# Fitting a minibinder to a cAMP phosphodiesterase

The surface our binder covers belongs to a cAMP phosphodiesterase from Synechococcales. It is almost entirely helical, with aromatic and small nonpolar side chains interspersed among polar and charged ones. The binder is a three-helix protein of 74 residues.

The target, possibly one domain of the protein: MSQLNSKAFFWLSAASLQASVILGGAALAPSAVAQSNSPTPVTKNELLTYSSMSVVTFCEARSLDVEFVKAVRVGIAAEVFTVFQKHGGKAAELKTPLDEKQFIASSQFRLVGNALRACPKFVPDEQKKKFDTMLEQIKKNNQ

The starting binder: SIEERLTEKVVDLLYALVKALTADSGYLSPLAIEIILRASARFLKLKGQDPKAIKRIIKKAEKKLIKKLEAEAQ

In silico complex, binder last:
Amino acid sequence: MSQLNSKAFFWLSAASLQASVILGGAALAPSAVAQSNSPTPVTKNELLTYSSMSVVTFCEARSLDVEFVKAVRVGIAAEVFTVFQKHGGKAAELKTPLDEKQFIASSQFRLVGNALRACPKFVPDEQKKKFDTMLEQIKKNNQ
Amino acid sequence: SIEERLTEKVVDLLYALVKALTADSGYLSPLAIEIILRASARFLKLKGQDPKAIKRIIKKAEKKLIKKLEAEAQ
């Protein structure tokens, strides 16, 4: 009997709904919906929250034996999506939009630093050395 | 309430992960789902929630996520 775990059934259903977008009626979107497409820039407090979620996601991925590089990608995925979709790539403290490539790189760097505090055993020594080297370069550049 | 605010934050996390991770492959792996749920629980524990509240919040967030994705598919 196909008694799928209800958690697995729920998540499979969610993924299927996302994949089955039909474009045939998209041209009929009301103008009121377009009015609500002015995203609010991300605040510093929101960025701190997203970074906290990224760190816990990384630590849990590593505890399940996900390889380091993949765990970093999974860890920042929600943060990057949220900043660029929900917030339109705009930060409240900046006049210019965030560059996606630079934001991804800074998010990865920040994640490794936070992981060295939250779950240090899951950061390989060579990655810790890389982080320390990059941190020294940033300090020199901001003198 | 604190529980309602945390539910909305977990909905946002779940939504963002579904969108980000299905953009390439079309599916979330069972491993990815387990990571997401463990991360959500750890986040809520750090916010001072007990195990009963964590289960409640995650269950509510899953329901809200499904409604949000269904609304988008229409």
């Amino acid at each position: 009997m196909s008694q799928l775990n209800s958690k697995a059934f729920f998540w499979l259903s969610a993924a299927s709904l996302q994949a089955s977008v039909i474009l045939g009626g998209a041209a009929l979107a009301p103008s009121a919906v377009a009015q609500s497409n002015s995203p609010t820039p991300v605040t510093k407090n929101e960025l701190l929250t997203y970074s906290s979620m990224s760190v816990v996601t990384f630590c849990e991925a590593r505890s399940l034996d996900v390889e380091f590089v993949k765990a970093v990608r999974v860890g920042i995925a929600a943060e990057v999506f949220t900043v660029f979709q929900k917030h339109g790539g705009k930060a409240a403290e900046l006049k210019t939009p965030l560059d996606e490539k630079q934001f991804i790189a800074s998010s990865q760097f920040r994640l490794v630093g936070n992981a060295l505090r939250a779950c240090p055993k899951f950061v390989p020594d060579e990655q810790k050395k890389k982080f320390d080297t990059m941190l020294e370069q940033i300090k020199k550049n901001n003198q | 309430s604190i529980e309602e605010r945390l539910t909305e934050k977990v909905v946002d996390l779940l939504y963002a992960l579904v969108k980000a991770l299905t953009a390439d492959s079309g599916y979330l792996s069972p491993l990815a789902i387990e990571i997401i749920l463990r991360a959500s629980a750890r986040f809520l524990k750090l916010k001072g929630q007990d195990p009963k509240a964590i289960k409640r919040i995650i269950k509510k967030a899953e329901k809200k996520l499904i409604k949000k994705l269904e609304a988008e598919a229409q």

All structures and binding effects here are computed, not measured. Each round makes one or more swaps in the running best, initially the starting binder. Target residues are labelled as such, and all others belong to the binder.

## Round 1: L14M+A39M+R42S

L14, in the first helix, rests against target W11. In the second helix, A39 meets target V56 and T57, while R42 lies along target V56, C59 and E60 and forms a salt bridge with that glutamate.

With these swaps in place, the binder is predicted to bind far worse, and we keep the start. The variant cannot be placed reliably on the target, so there are no new contacts to read. Crowding at position 39 or loss of the salt bridge could contribute, but this round cannot separate the three swaps.

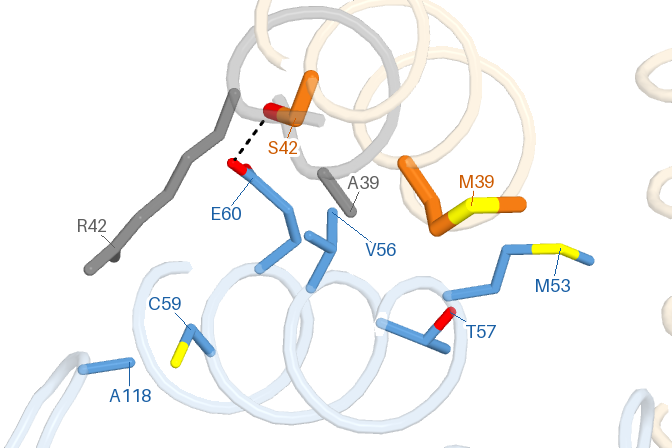
A39M and R42S near target V56, T57, C59 and E60, with old side chains gray, new ones orange and target residues blue. In every panel, a dashed line is a polar contact in that particular model; the text follows the consensus of the predictions, so the two can differ.

## Round 2: L65F

L65, in the third helix, also touches target W11. The computed verdict on phenylalanine here is strongly beneficial, and L65F enters the running best.

F65 keeps the same partner, and an aromatic ring probably fits the broad tryptophan better than a branched leucine does. The first helix gains contacts too: V18 and T22 reach target Q18, and L21 reaches target V74.

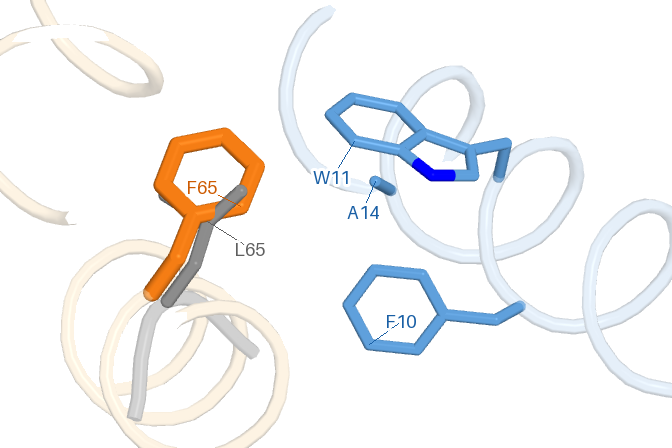
L65F beside target F10, W11 and A14.

## Round 3: F43M

F43, in the second helix, covers target T49, S52 and M53. Methionine leaves the modelled hold much looser than that of the running best, so F43 stays.

M43 touches target S52 and V56, and the binder shifts, losing contacts that include the salt bridge from D12 to target K86. R38 gains a bridge to target E60, apparently too little compensation. The rigid ring may seat the binder in a way that a flexible chain cannot.

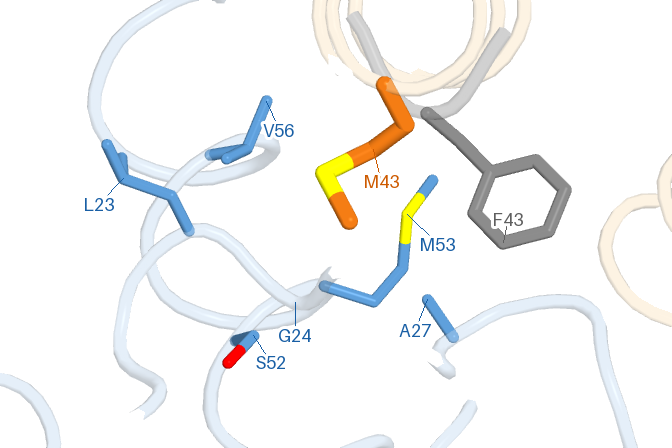
F43M near target S52, M53 and V56, with the old binder laid onto the new pose.

## Round 4: L69I

L69, in the third helix, sits against target A14 and L17. With isoleucine in place, the binder is expected to bind worse, and we retain leucine.

I69 keeps target L17 but trades target A14 for target Q18. Meanwhile V18 and T22 lose their contacts with that glutamine, and L21 leaves target V74. Branching closer to the backbone seems to disturb the neighbouring fit, even at equal side-chain size.

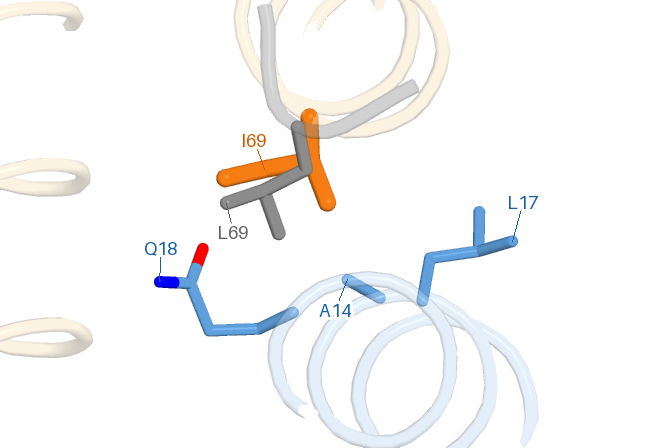
L69I beside target A14, L17 and Q18.

## Round 5: R42S

Now R42 is swapped alone. It touches target V56, C59 and E60, pairs with the glutamate's charge and donates a hydrogen bond to the backbone of target A118. The predicted verdict is beneficial, and R42S is carried forward.

S42 still meets target V56 and E60. The binder repositions, bringing D12 against target T82 and K86 while A16 and L17 leave target A78. A small side chain may let the helices settle more comfortably, which would explain why a salt bridge can be worth giving up.

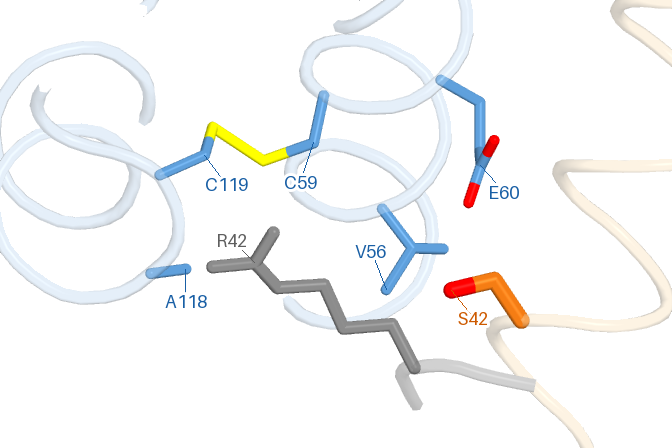
R42S among target V56, C59, E60 and A118.

## Round 6: L13H

L13, in the first helix, leans on target M53. Histidine leaves the predicted hold looser, so the running best keeps leucine.

H13 still touches that methionine, but the binder moves and D12 no longer nestles against target T82 and K86. A polar ring is probably a poorer partner for methionine, since burying it sacrifices hydrogen bonds to water.

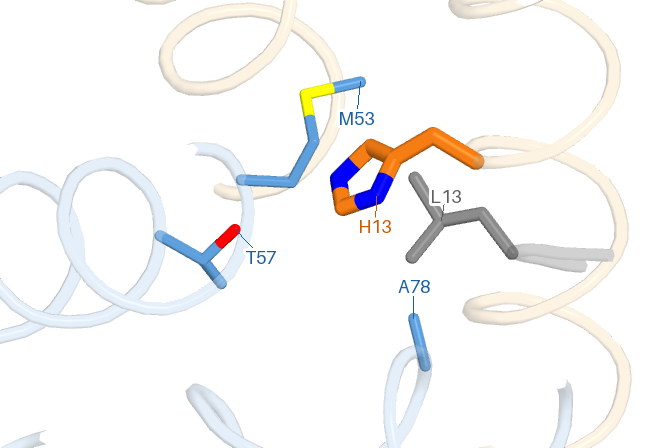
L13H near target M53, T57 and A78.

## Round 7: Y15E

Y15, in the first helix, lies against target L28 and F81. With glutamate in place, predicted binding is about the same, and Y15 stays.

E15 only grazes target Q85. Losing an aromatic contact costs little here, which suggests that this ring contributes less than its size implies.

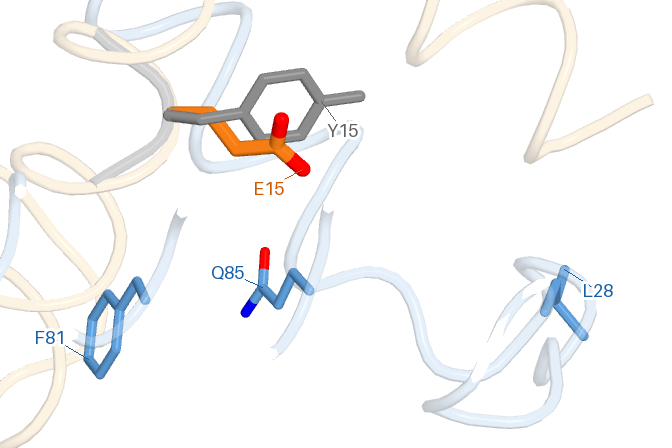
Y15E beside target L28, F81 and Q85.

## Round 8: L31M

L31, in the second helix, contacts target L64. The computed verdict on methionine is inconsequential, and we do not keep it.

M31 makes only glancing contact with target L64 and V66, while D24 gains a salt bridge to target R73. These changes may offset each other, or both may be minor.

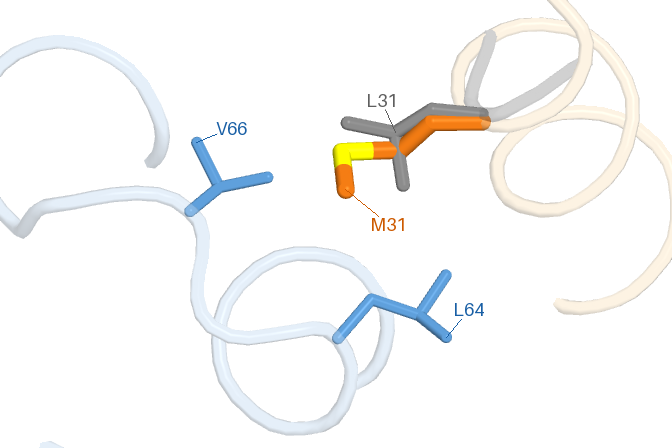
L31M near target L64 and V66.

## Round 9: L31F

The same leucine, still against target L64, now becomes phenylalanine. This leaves the modelled hold much as it was, so L31 remains.

F31 covers target L64 and V66, but contacts lapse elsewhere, including that of I35 with target A61. Since three different hydrophobic shapes fare alike, this position appears tolerant.

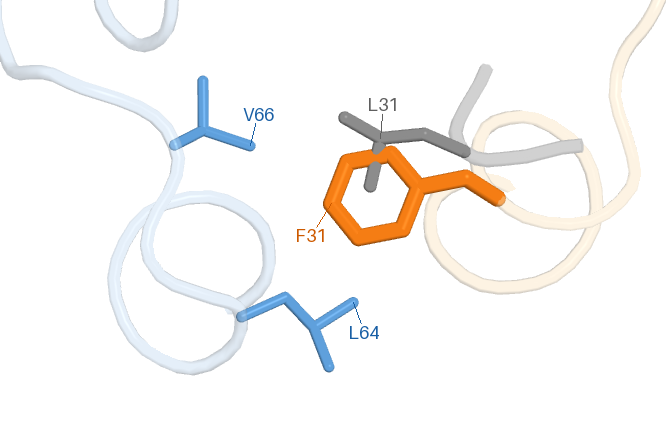
L31F near target L64 and V66.

## Round 10: K9Q+L14M+D24E

In the first helix, K9 touches target T49 and M53 and sits near the like charge of target K86, while L14 by now only brushes target L17. D24, in a loop, has no consistent partner. With all three swaps in place, the binder is predicted to bind better, and this becomes the running best.

Q9 keeps the lysine's contacts without its charge, plausibly easing repulsion. M14 reaches target W11, and E24 remains unengaged. As the binder shifts, its loop residue L28 settles against target W11 and A15. No single swap can take the credit.

Both L14M and R42S have now appeared in improved designs. That makes A39M the main suspect in round 1, although it has not been isolated.

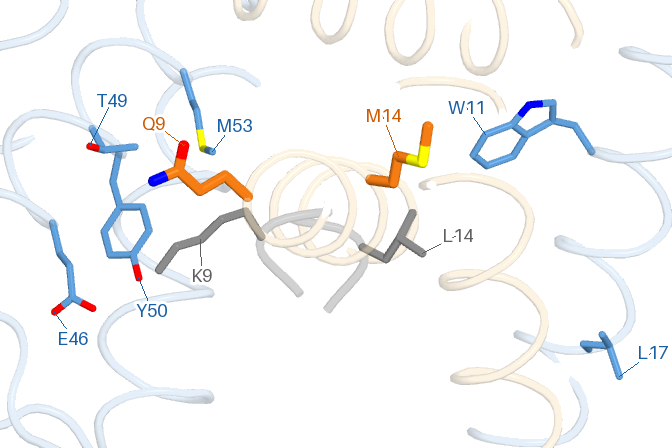
K9Q and L14M with target W11, L17, T49 and M53.

## Round 11: T22S

T22, in the first helix, forms a hydrogen bond with target Q18. The swap is computed to be inconsequential, and threonine stays.

Serine retains a hydroxyl but hardly reaches the glutamine. The hydrogen bond may be worth little because water can satisfy both partners instead.

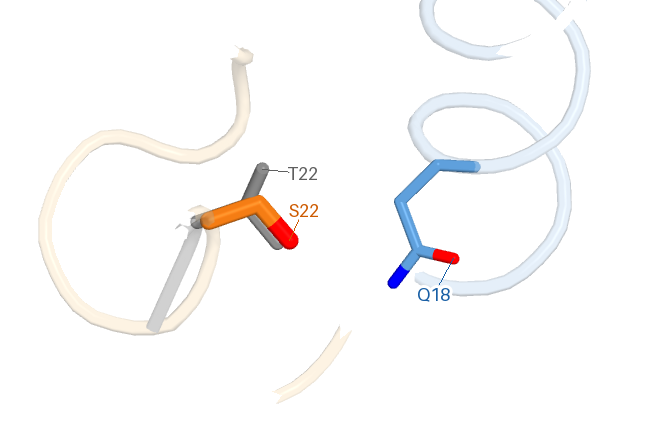
T22S beside target Q18.

## Round 12: K55N

K55, in the third helix, just skims target Q3. Asparagine leaves the predicted hold essentially unchanged and is not adopted.

The shorter, neutral N55 makes no lasting contact with the target. There was probably little interaction to lose.

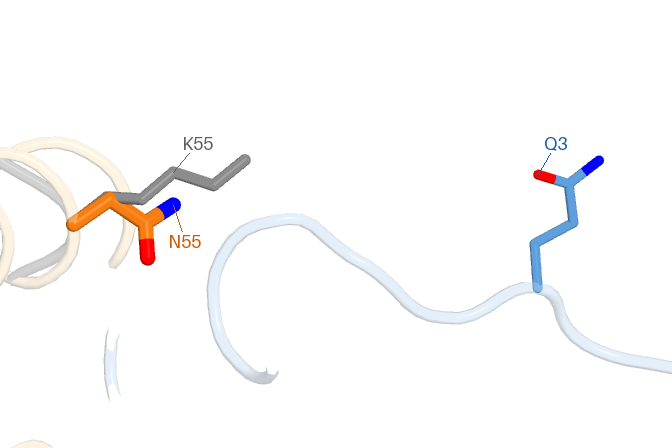
K55N near target Q3.

## Round 13: Y27K

Y27 lies in the loop between the first two helices, without a regular target partner. With lysine in place, the binder is expected to bind about equally well, and we keep tyrosine.

K27 finds no partner either, which likely explains why trading a ring for a charge matters so little.

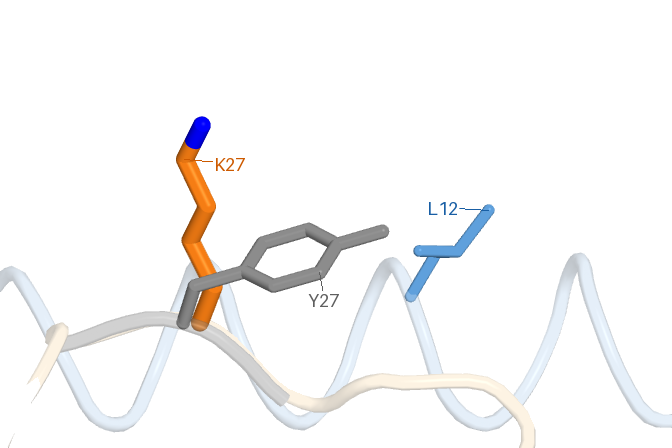
Y27K shown with target L12.

## Round 14: M14Y

M14, in the first helix, rests on target W11. The modelled verdict on tyrosine is neutral, so methionine remains.

Y14 meets the same tryptophan. L37 picks up target K7 and F43 picks up target S52, while E62 loses its hydrogen bond to target W11. Gains and losses may balance, and a ring beside tryptophan is evidently no automatic improvement.

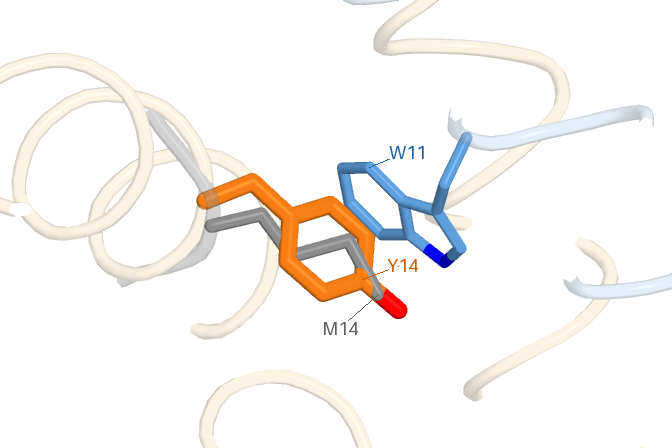
M14Y beside target W11.

## Round 15: I66F

I66, in the third helix, spans target F10, A14 and L17. Phenylalanine leaves the computed hold about where it was, and I66 stays.

F66 keeps target F10 and A14 but loses target L17, while L37 gains target K7. Either hydrophobic side chain seems to cover this patch adequately.

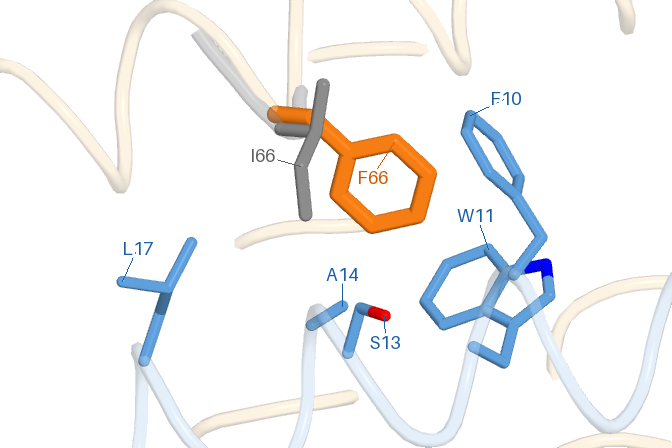
I66F among target F10, A14 and L17.

## Round 16: A20L

A20, in the first helix, lightly touches target A77. With leucine in place, predicted binding is much the same, and alanine is retained.

L20 reaches target R73, V74 and A77, but its neighbour L21 loses target V74. The larger side chain may partly be taking over surface that was already covered.

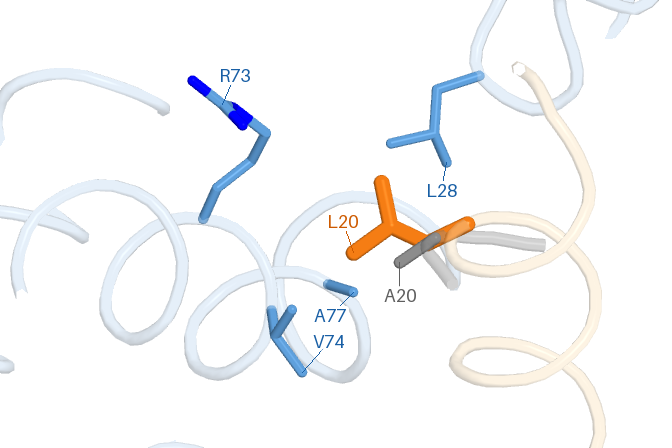
A20L beside target R73, V74 and A77.

## Round 17: L17N

The binder's L17, in the first helix, presses against target T57. The predicted verdict on asparagine is detrimental, so leucine stays.

N17 has only faint contact with target T57, V74 and A78, and R38 loses its salt bridge to target E60. A polar amide probably fills this largely nonpolar space poorly.

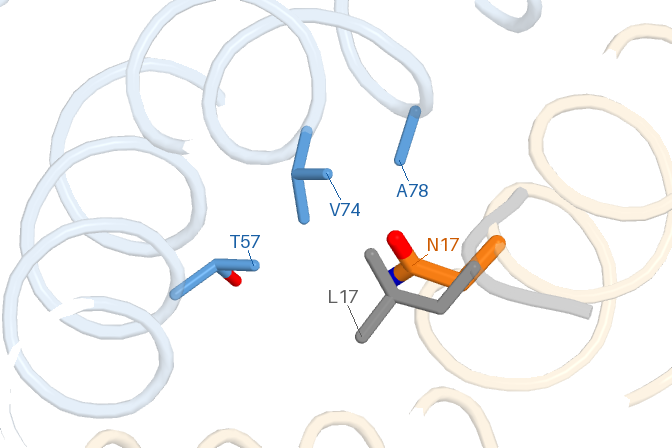
L17N near target T57, V74 and A78.

## What the predictions favor

The best design overall comes from round 10 and carries K9Q+L14M+D24E+R42S+L65F. It is predicted to bind far better than the start, and its interface is modelled with confidence.

Its sequence: SIEERLTEQVVDLMYALVKALTAESGYLSPLAIEIILRASASFLKLKGQDPKAIKRIIKKAEKKFIKKLEAEAQ

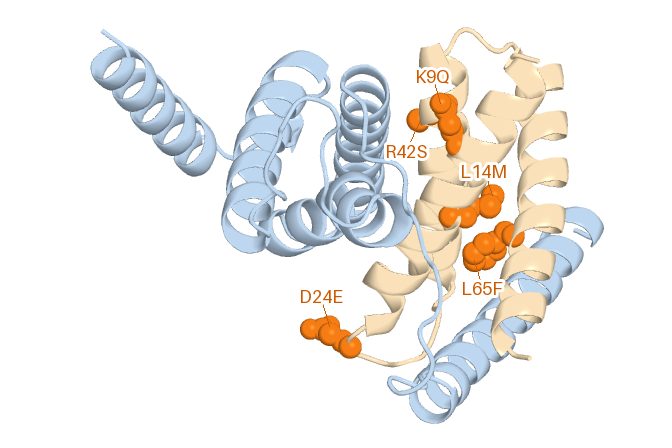
The final complex, with the target pale blue, the binder pale orange and side chains that differ from the start as orange spheres.

The predictions favor a binder that surrounds target W11 with hydrophobic side chains, here M14, L28, I33, I36, L37 and F65. Phenylalanine at 65 gives the clearest single gain. Other positions that appear to carry the interface are F43 and L13 against target M53, L17 against target T57, and L69 against target A14 and L17. The models prefer a ring to methionine at 43, leucine to isoleucine at 69, and leucine to the polar replacements tried at 13 and 17.

Near target E60, they favor a small serine over arginine at 42, with R38 supplying the salt bridge. A neutral residue at 9 and a small one at 39 look sensible, though both inferences rest on combined swaps. Positions 15, 20, 22, 27, 31, 55 and 66 tolerate the alternatives tried, and 14 accepts tyrosine in place of methionine. For predicted affinity, the things to avoid are polar groups at the sensitive leucine sites and the assumption that one hydrophobic shape can always replace another.